Mutations in a minibinder against a bacterial metal-sulfur cluster assembly factor

The target is a bacterial metal-sulfur cluster assembly factor, with this sequence: MPMNEEQIMTALEEVIDPEIGINIVDLGLVYGIEDKGNGNVVVEMTLTIPECPLVDQIVADVKKAAESVEEIEQAEVKLVFEPKWTPALISDDAREQIRARQMSAT

The starting minibinder has this sequence: GSEYEERFEHYFEYALERFEEFRYLVENYEKLSKEELEEVYNELEDYVYFLNKYFKRSGDERFKELREKYEKLAEKAKRILESQ

This is the structural model for those sequences.
């Protein structure tokens, strides 16, 4: 049975980067999803800030979100830092959210 | 240093290299469409935001100094856009 990557990505939109306050998909942090078969997947992702004290929380949230998809038995999170994340990877929606917060900052 | 400190250095070096590319684009704005210059301006502001985050997280003044260079370049791009 082919993995439903679209459903997994939609579930991952619920995961918020606590440093930025924007979901990890719109920040371009999800590099890929690998189907290991039998409902096992690996979510390959990175971070916007290389020293993140909340990394365990993000990893746990990603695992939980991916595992919420009906056909997924287990999700593993693989943190990578190659290729490096850059602001060029953010979506237009994420850019708009950032601008809105800058406009409302004191 | 830790792997985290090496990753901060990596982000700094990349942002420094990108700054020179942006500076060239803004200095040669006549070669760009208005839409292309608007995207350059937006990218510059994205870097301002994230360089500020990196400075606050690392305490490394080089991020603050680079952010300030990005801010000045973004202001120049904005002035050009407003004059068009």

All structures here are computer models, and all effects on binding are predicted by scoring them, not measured.

The first mutant, D46→E in the binder's second helix, ranks far lower than the starting design. The original aspartate forms salt bridges with target R95 and R99, whereas the mutant cannot be placed on the target with confidence. Glutamate keeps the charge and adds one methylene, so charge alone does not appear to secure the interface in this setting.

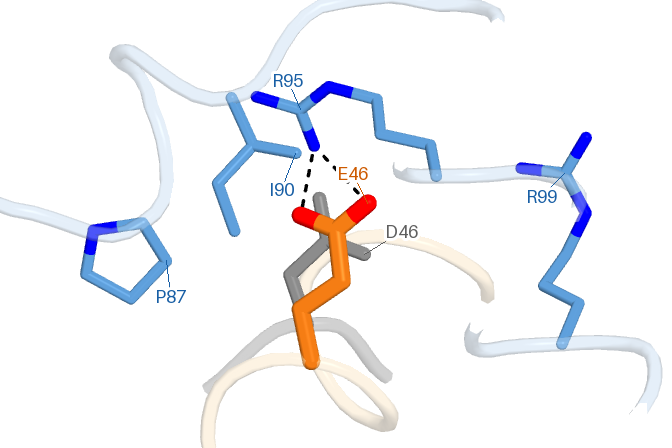
D46→E beside target P87, I90, R95 and R99, with the old side chain gray, the new one orange and target residues blue. In every panel, a dashed line is a polar contact in that particular model; a bond that most other predictions lack is treated as absent in the text.

With Y49→F, predicted binding is greatly reduced. Binder Y49, on the second helix, lies against target I20 and I98. Phenylalanine would ordinarily suit such nonpolar neighbors, but no reliable complex emerges, and the contacts do not explain why removing the hydroxyl costs so much.

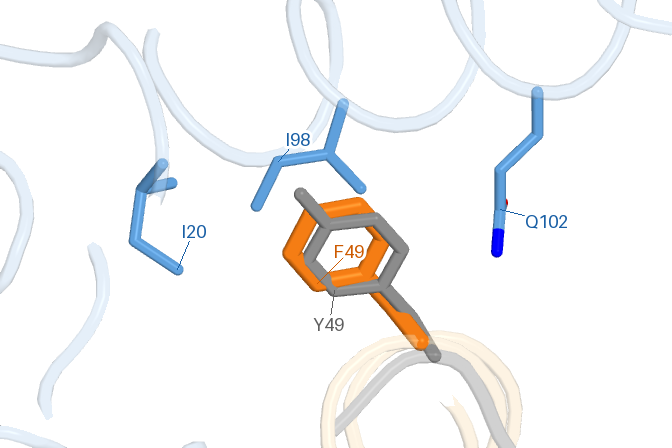
Y49→F with target I20, I98 and Q102.

The mutant Y11→W/E43→V/F50→Y is far inferior by the score. In the starting binder, Y11 on the first helix hydrogen-bonds to the backbone of target L47, E43 grazes target R95, and F50 sits among target I20, T48, W85, P87, I90 and I98. A hydroxyl may be unwelcome in that largely hydrophobic pocket, but with three mutations and no dependable model, the cause remains open.

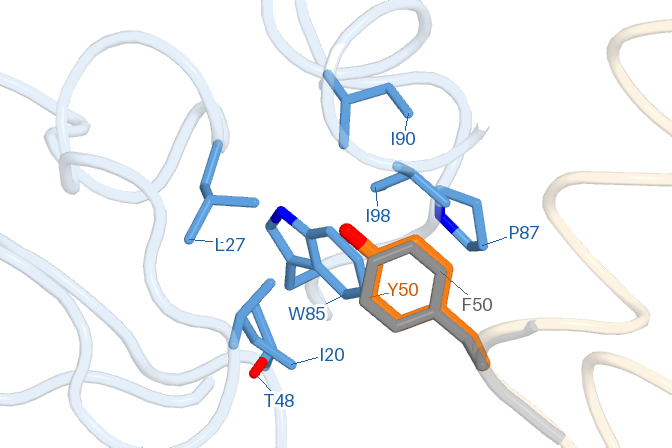
F50→Y, overlaid on the earlier pose, among target I20, L27, T48, W85, P87, I90 and I98.

Y4→A is predicted to be advantageous, and this mutant becomes the incumbent, the design on which further mutations are made. Near the start of the first helix, tyrosine touches target P50 and E51, while alanine reaches only E51. Binder Y54 gains target P50, although binder F8 loses target E51 and binder R57 loses target P53. Removing the ring may let the helices settle more comfortably around this target loop.

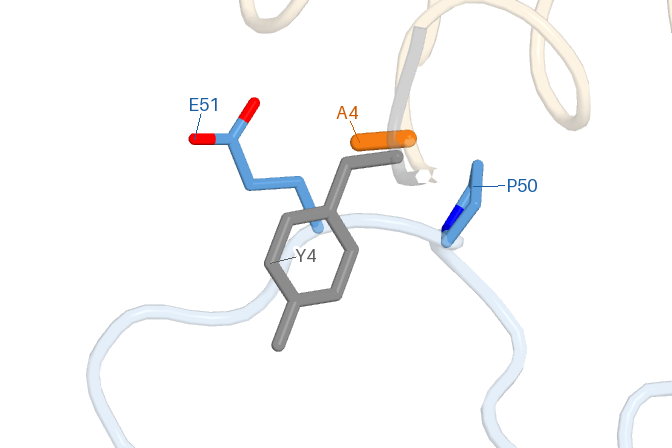
Y4→A next to target P50 and E51.

R7→L/Y49→H ranks far below the incumbent. Binder R7 rests against target P50 and F81, and binder Y49 against target I20, I98 and Q102; the mutant has no trustworthy placement. Histidine, smaller and more polar than tyrosine, may cover the isoleucines poorly, though its effect cannot be separated from that of the leucine.

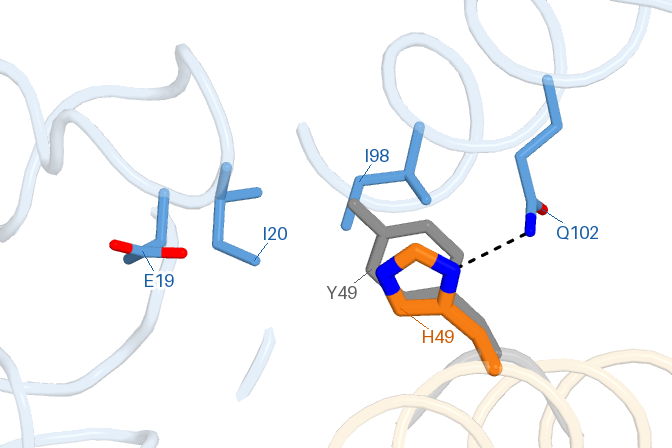
Y49→H with target E19, I20, I98 and Q102.

Predicted binding is improved by R7→Q/E45→I/K53→F, and all three are carried forward. Binder Q7 keeps target P50, gives up F81 and hydrogen-bonds to the backbone of target T48. Binder I45 leans on target R99, which the glutamate scarcely reached. At position 53, a hydrogen bond to the backbone of target E19 gives way to a ring contacting target E19, I20, T48 and I49. The pose shifts, bringing binder Y11 onto target P87 and taking binder Y14 off target T86. Broader nonpolar contact is a plausible source of the shared gain.

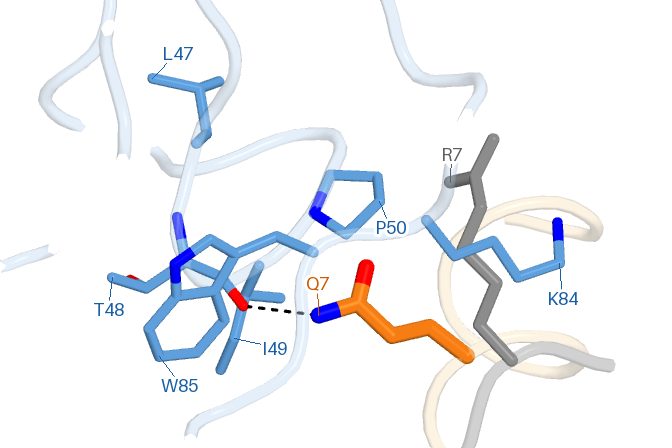
R7→Q, with the old binder overlaid on the new pose, near target L47, T48, I49, P50, K84 and W85.

The combination E3→R/E6→D/F50→W/Y54→R is predicted to be severely damaging. In the incumbent, binder E3 touches target P50 and F81, binder E6 pairs with target K84, binder F50 meets target I20, P87 and I90, and binder Y54 covers target I49. The mutant's position is uncertain. A bulkier ring at 50 or a charge beside the isoleucine could each be responsible.

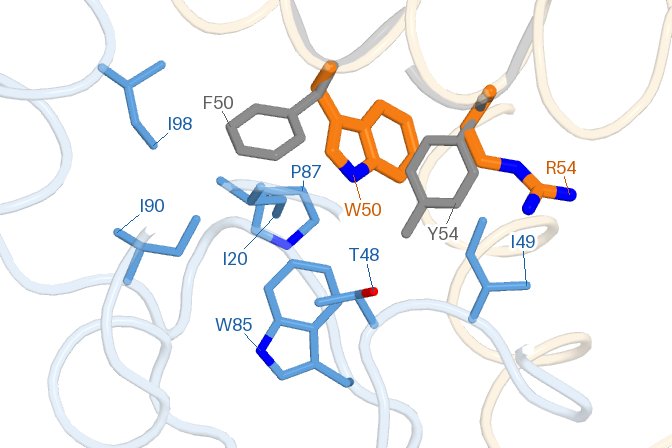
F50→W/Y54→R, overlaid on the earlier pose, with target I20, T48, I49, W85, P87, I90 and I98.

E3→P/D46→E is superior by the score and becomes the incumbent. Binder P3, in the first helical turn where proline is readily accommodated, keeps target P50 and trades F81 for E51. Binder E46 retains the salt bridges to target R95 and R99 and lies along both residues. Binder I45 gains target Q102 and M103, and the hydrogen bond from binder Q7 moves to the backbone of target W85. D46→E alone ranked far lower in the starting design, so its effect evidently depends on the surrounding sequence, perhaps through the shifted pose.

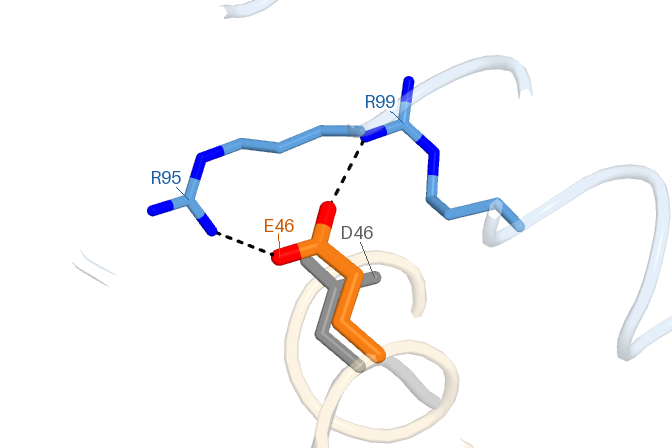
D46→E facing target R95 and R99.

P3→E/Y41→M/E46→Q sharply reduces predicted binding. Binder Q46 hydrogen-bonds to the backbone of target R95 and touches R95 and I98, but a neutral amide cannot make salt bridges. Binder E3 holds only target P50, and binder M41 loses the tyrosine's faint contact with target M103. The missing charge beside the arginines is the likeliest cause, although it is not tested alone.

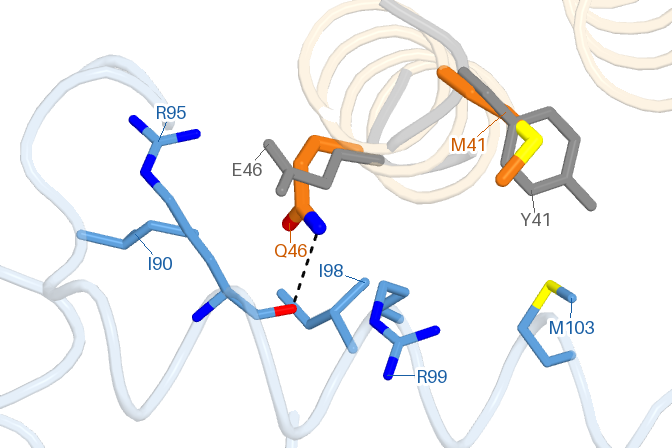
E46→Q/Y41→M with target I90, R95, I98, R99 and M103.

The single mutation R57→Y ranks lower. Binder R57, toward the end of the second helix, makes a salt bridge and a backbone hydrogen bond with target E19 while touching target I49. Tyrosine still contacts both and hydrogen-bonds to E19, which suggests that a neutral hydrogen bond is an incomplete substitute for the charge pair.

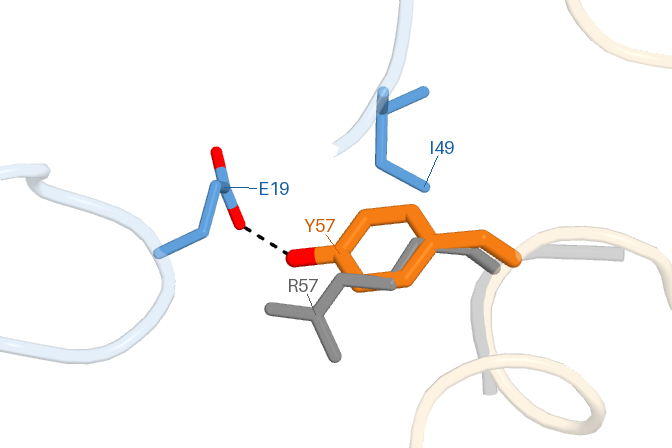
R57→Y beside target E19 and I49.

For S2→Y/P3→L/F53→K/R57→I, predicted binding is greatly reduced. Binder S2 only brushes target E51, and binder P3 sits on target P50 and E51. The other mutations remove both the ring spanning target E19, I20, T48 and I49 and the positive charge at 57 that pairs with E19. Those losses may matter most, but there is no convincing complex in which to check.

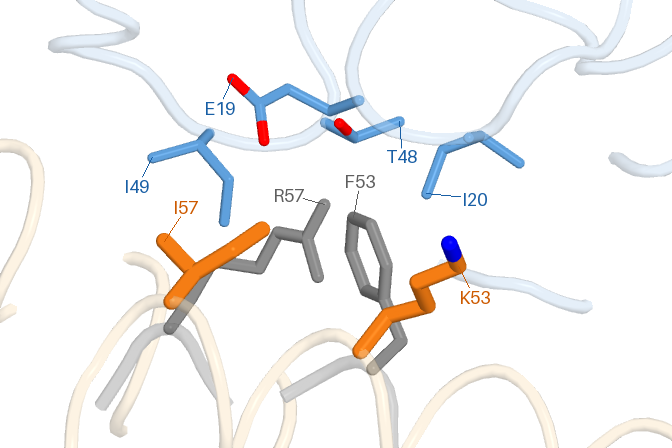
F53→K/R57→I with target E19, I20, T48 and I49.

Y11→L/R57→F is inferior by the score. Binder residue 11 moves from target P87 to W85, and binder F57 contacts target I49 and P53 in place of the salt bridge to E19. Target T48 also loses its contact with binder F53 and its hydrogen bond with binder Y54. The result fits a preference for positive charge at 57, though the leucine may contribute.

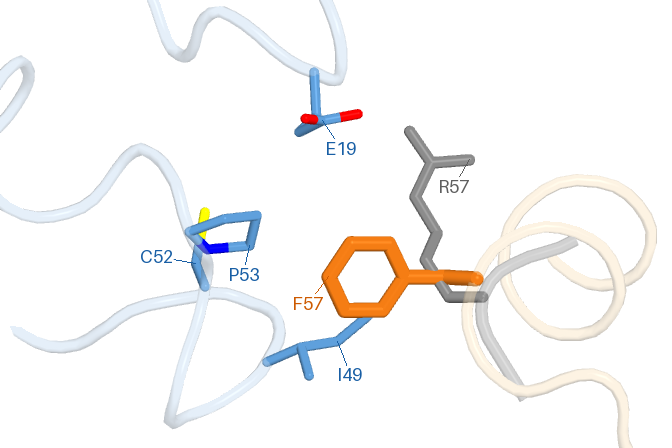
R57→F near target E19, I49, C52 and P53.

On its own, R57→L is predicted to be damaging. Leucine keeps target I49 but abandons target E19, and binder F8, F53 and Y54 all lose contact with that isoleucine. Arginine seems to serve two purposes here, offering a hydrocarbon stem and a charged tip, and leucine can imitate only the stem.

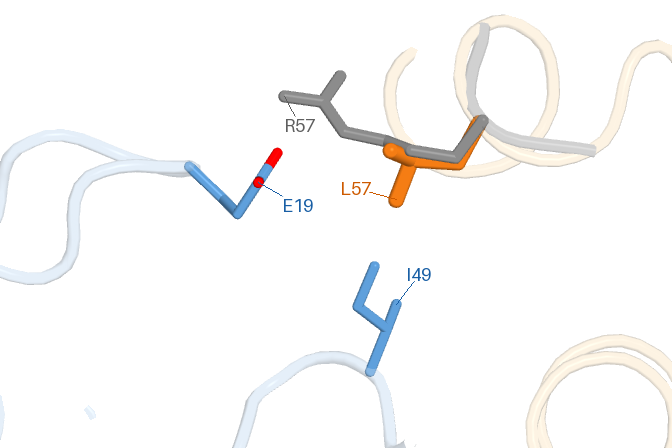
R57→L with target E19 and I49.

Y11→M/E65→R ranks higher and replaces the incumbent. Binder M11 touches target P87 as the tyrosine did, while binder position 65, on the third helix, has no lasting target contact before or after. Binder Y14 now reaches target T86 and P87, and binder E39 forms a salt bridge with target R95, although binder F53 loses target T48. The flexible methionine may let its neighbors approach, but an indirect effect of R65 cannot be excluded.

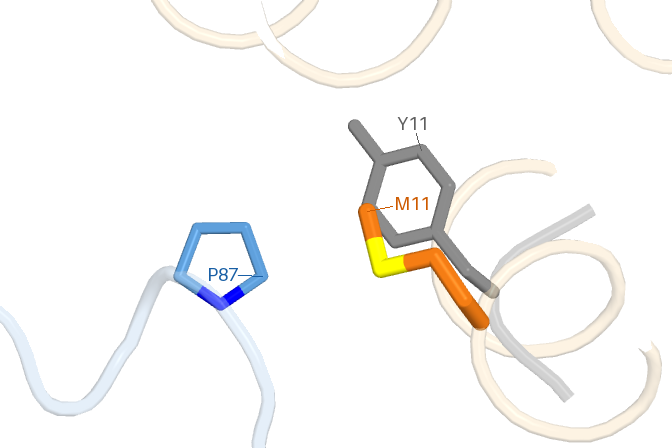
Y11→M against target P87.

By the score, P3→D/I45→L/F50→L is far inferior. Binder D3 adds target F81 to its contact with P50, and binder L45 adds target M103 to R99 and Q102. Binder L50, however, keeps only target W85 and P87, losing the phenylalanine's reach to I90 and I98. An underfilled pocket probably outweighs the additions, which include new salt bridges elsewhere.

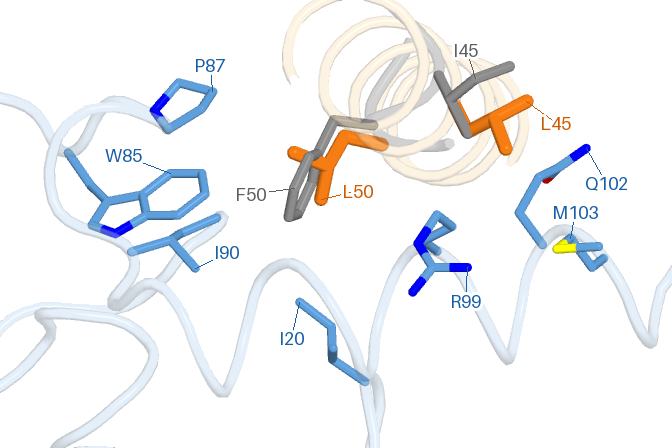
F50→L/I45→L among target I20, W85, P87, I90, R99, Q102 and M103.

Y14→W/E43→T/Y49→F/R57→K improves predicted binding, and all four mutations enter the incumbent. The larger ring of binder W14 extends across target T86 and P87 to A88. Binder T43 hydrogen-bonds to target R95, which the glutamate only skimmed. Binder F49 adds target I20 to I98 and Q102, and binder K57 preserves both the salt bridge to target E19 and the contact with I49. No one mutation can take the credit, but Y49→F, so costly in the starting design, is accommodated in this company.

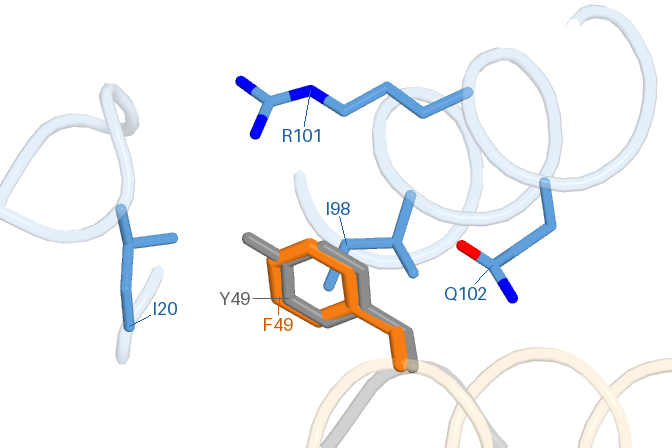
Y49→F with target I20, I98, R101 and Q102.

The mutant E6→D/F8→Y/Y47→F/F49→L ranks much lower. Little changes at binder positions 6 and 8, which still graze target K84 and touch target I49, respectively. Binder F47 loses the tyrosine's contact with target P87, and binder L49 leaves target I20 and hardly reaches I98 or Q102. Binder E39 and T43 both release target R95, suggesting that the smaller side chains leave the second helix less well seated.

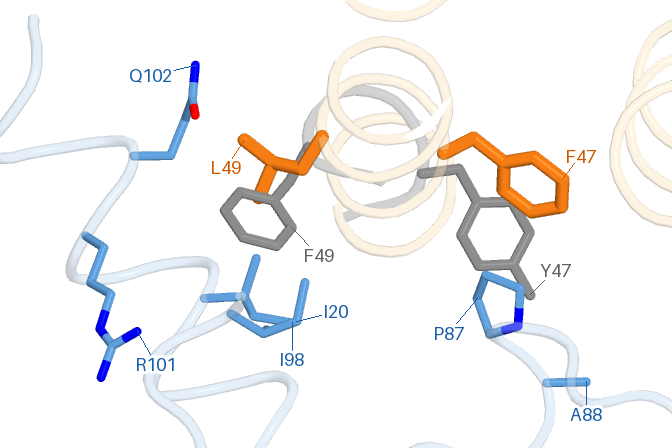
F49→L/Y47→F near target I20, P87, A88, I98, R101 and Q102.

W14→Y/E39→K is predicted to be strongly damaging. Binder Y14 keeps target T86 and P87 but falls short of A88. Binder K39 makes no stable contact where the glutamate paired with target R95, and the hydrogen bond from binder T43 disappears too. Since earlier incumbents carried Y14, charge reversal near the arginine is the stronger suspect, though both mutations may contribute.

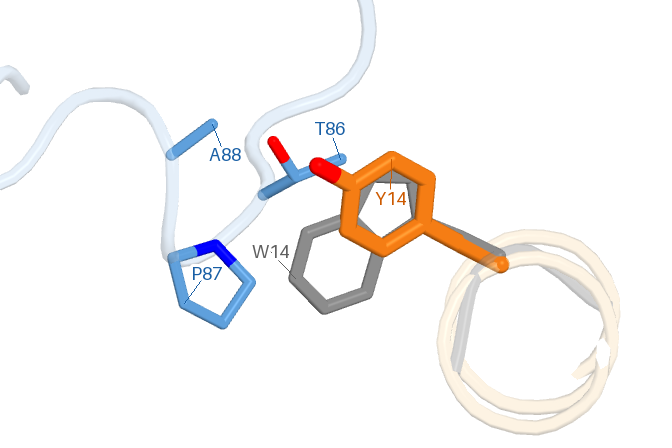
W14→Y beside target T86, P87 and A88.

With H10→Y, predicted binding is essentially unchanged, and the incumbent keeps its histidine. On the binder's first helix, tyrosine retains the contact with target K84 and adds target T86. An extra contact with these polar residues apparently brings little net benefit.

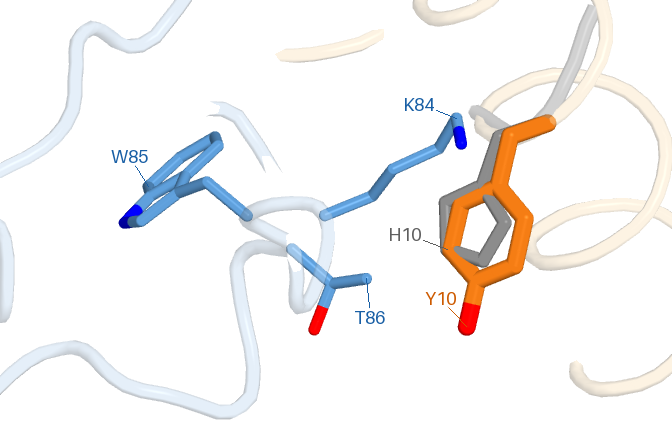
H10→Y with target K84, W85 and T86.

The best design overall is the incumbent established by Y14→W/E43→T/Y49→F/R57→K, which also carries E3→P/Y4→A/R7→Q/Y11→M/E45→I/D46→E/K53→F/E65→R. It ranks far higher than the starting design, and its interface is predicted with confidence. Its sequence is: GSPAEEQFEHMFEWALERFEEFRYLVENYEKLSKEELEEVYNTLIEYVFFLNFYFKKSGDERFKRLREKYEKLAEKAKRILESQ

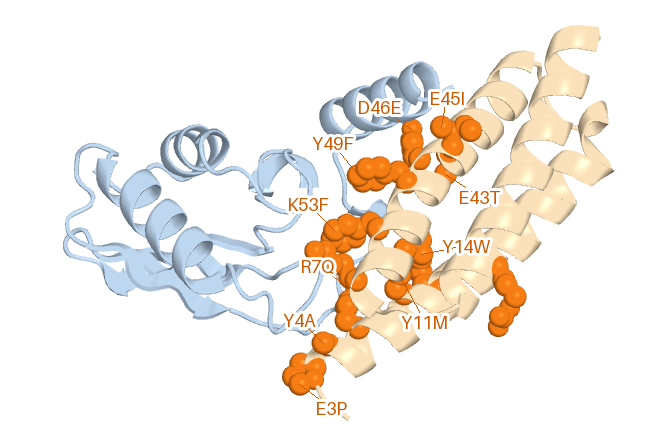
The whole final complex, with the target pale blue, the binder pale orange and side chains that differ from the start as orange spheres.

Against this target, the predictions favor a binder whose second helix presents an aromatic center flanked by complementary charges. Binder F50 fills the pocket formed by target W85, P87, I90 and I98. Binder F49 and F53 share target I20, binder Y47 meets target P87, and binder Y54 covers target I49 while hydrogen-bonding to the backbone of T48. On one side, acidic binder E39 and E46 and the hydroxyl of T43 engage target R95, with E46 also pairing with R99. On the other, lysine or arginine at binder position 57 answers target E19.

On the first helix, the favored design places compact residues at 3 and 4 near target P50, a glutamine at 7 that bonds to the target backbone, and methionine at 11 and tryptophan at 14 over target P87. Binder position 10 accepts either histidine or tyrosine.

The predictions most directly disfavor an uncharged residue at binder position 57. Mutants that neutralize 46, reverse the charge at 39, put leucine or histidine at 49, or replace F50 with leucine, tyrosine or tryptophan also rank far lower, although each carries other mutations. Even conservative changes need testing in context: D46→E and Y49→F are each predicted to be severely damaging in the starting binder, yet both belong to the design that ranks highest.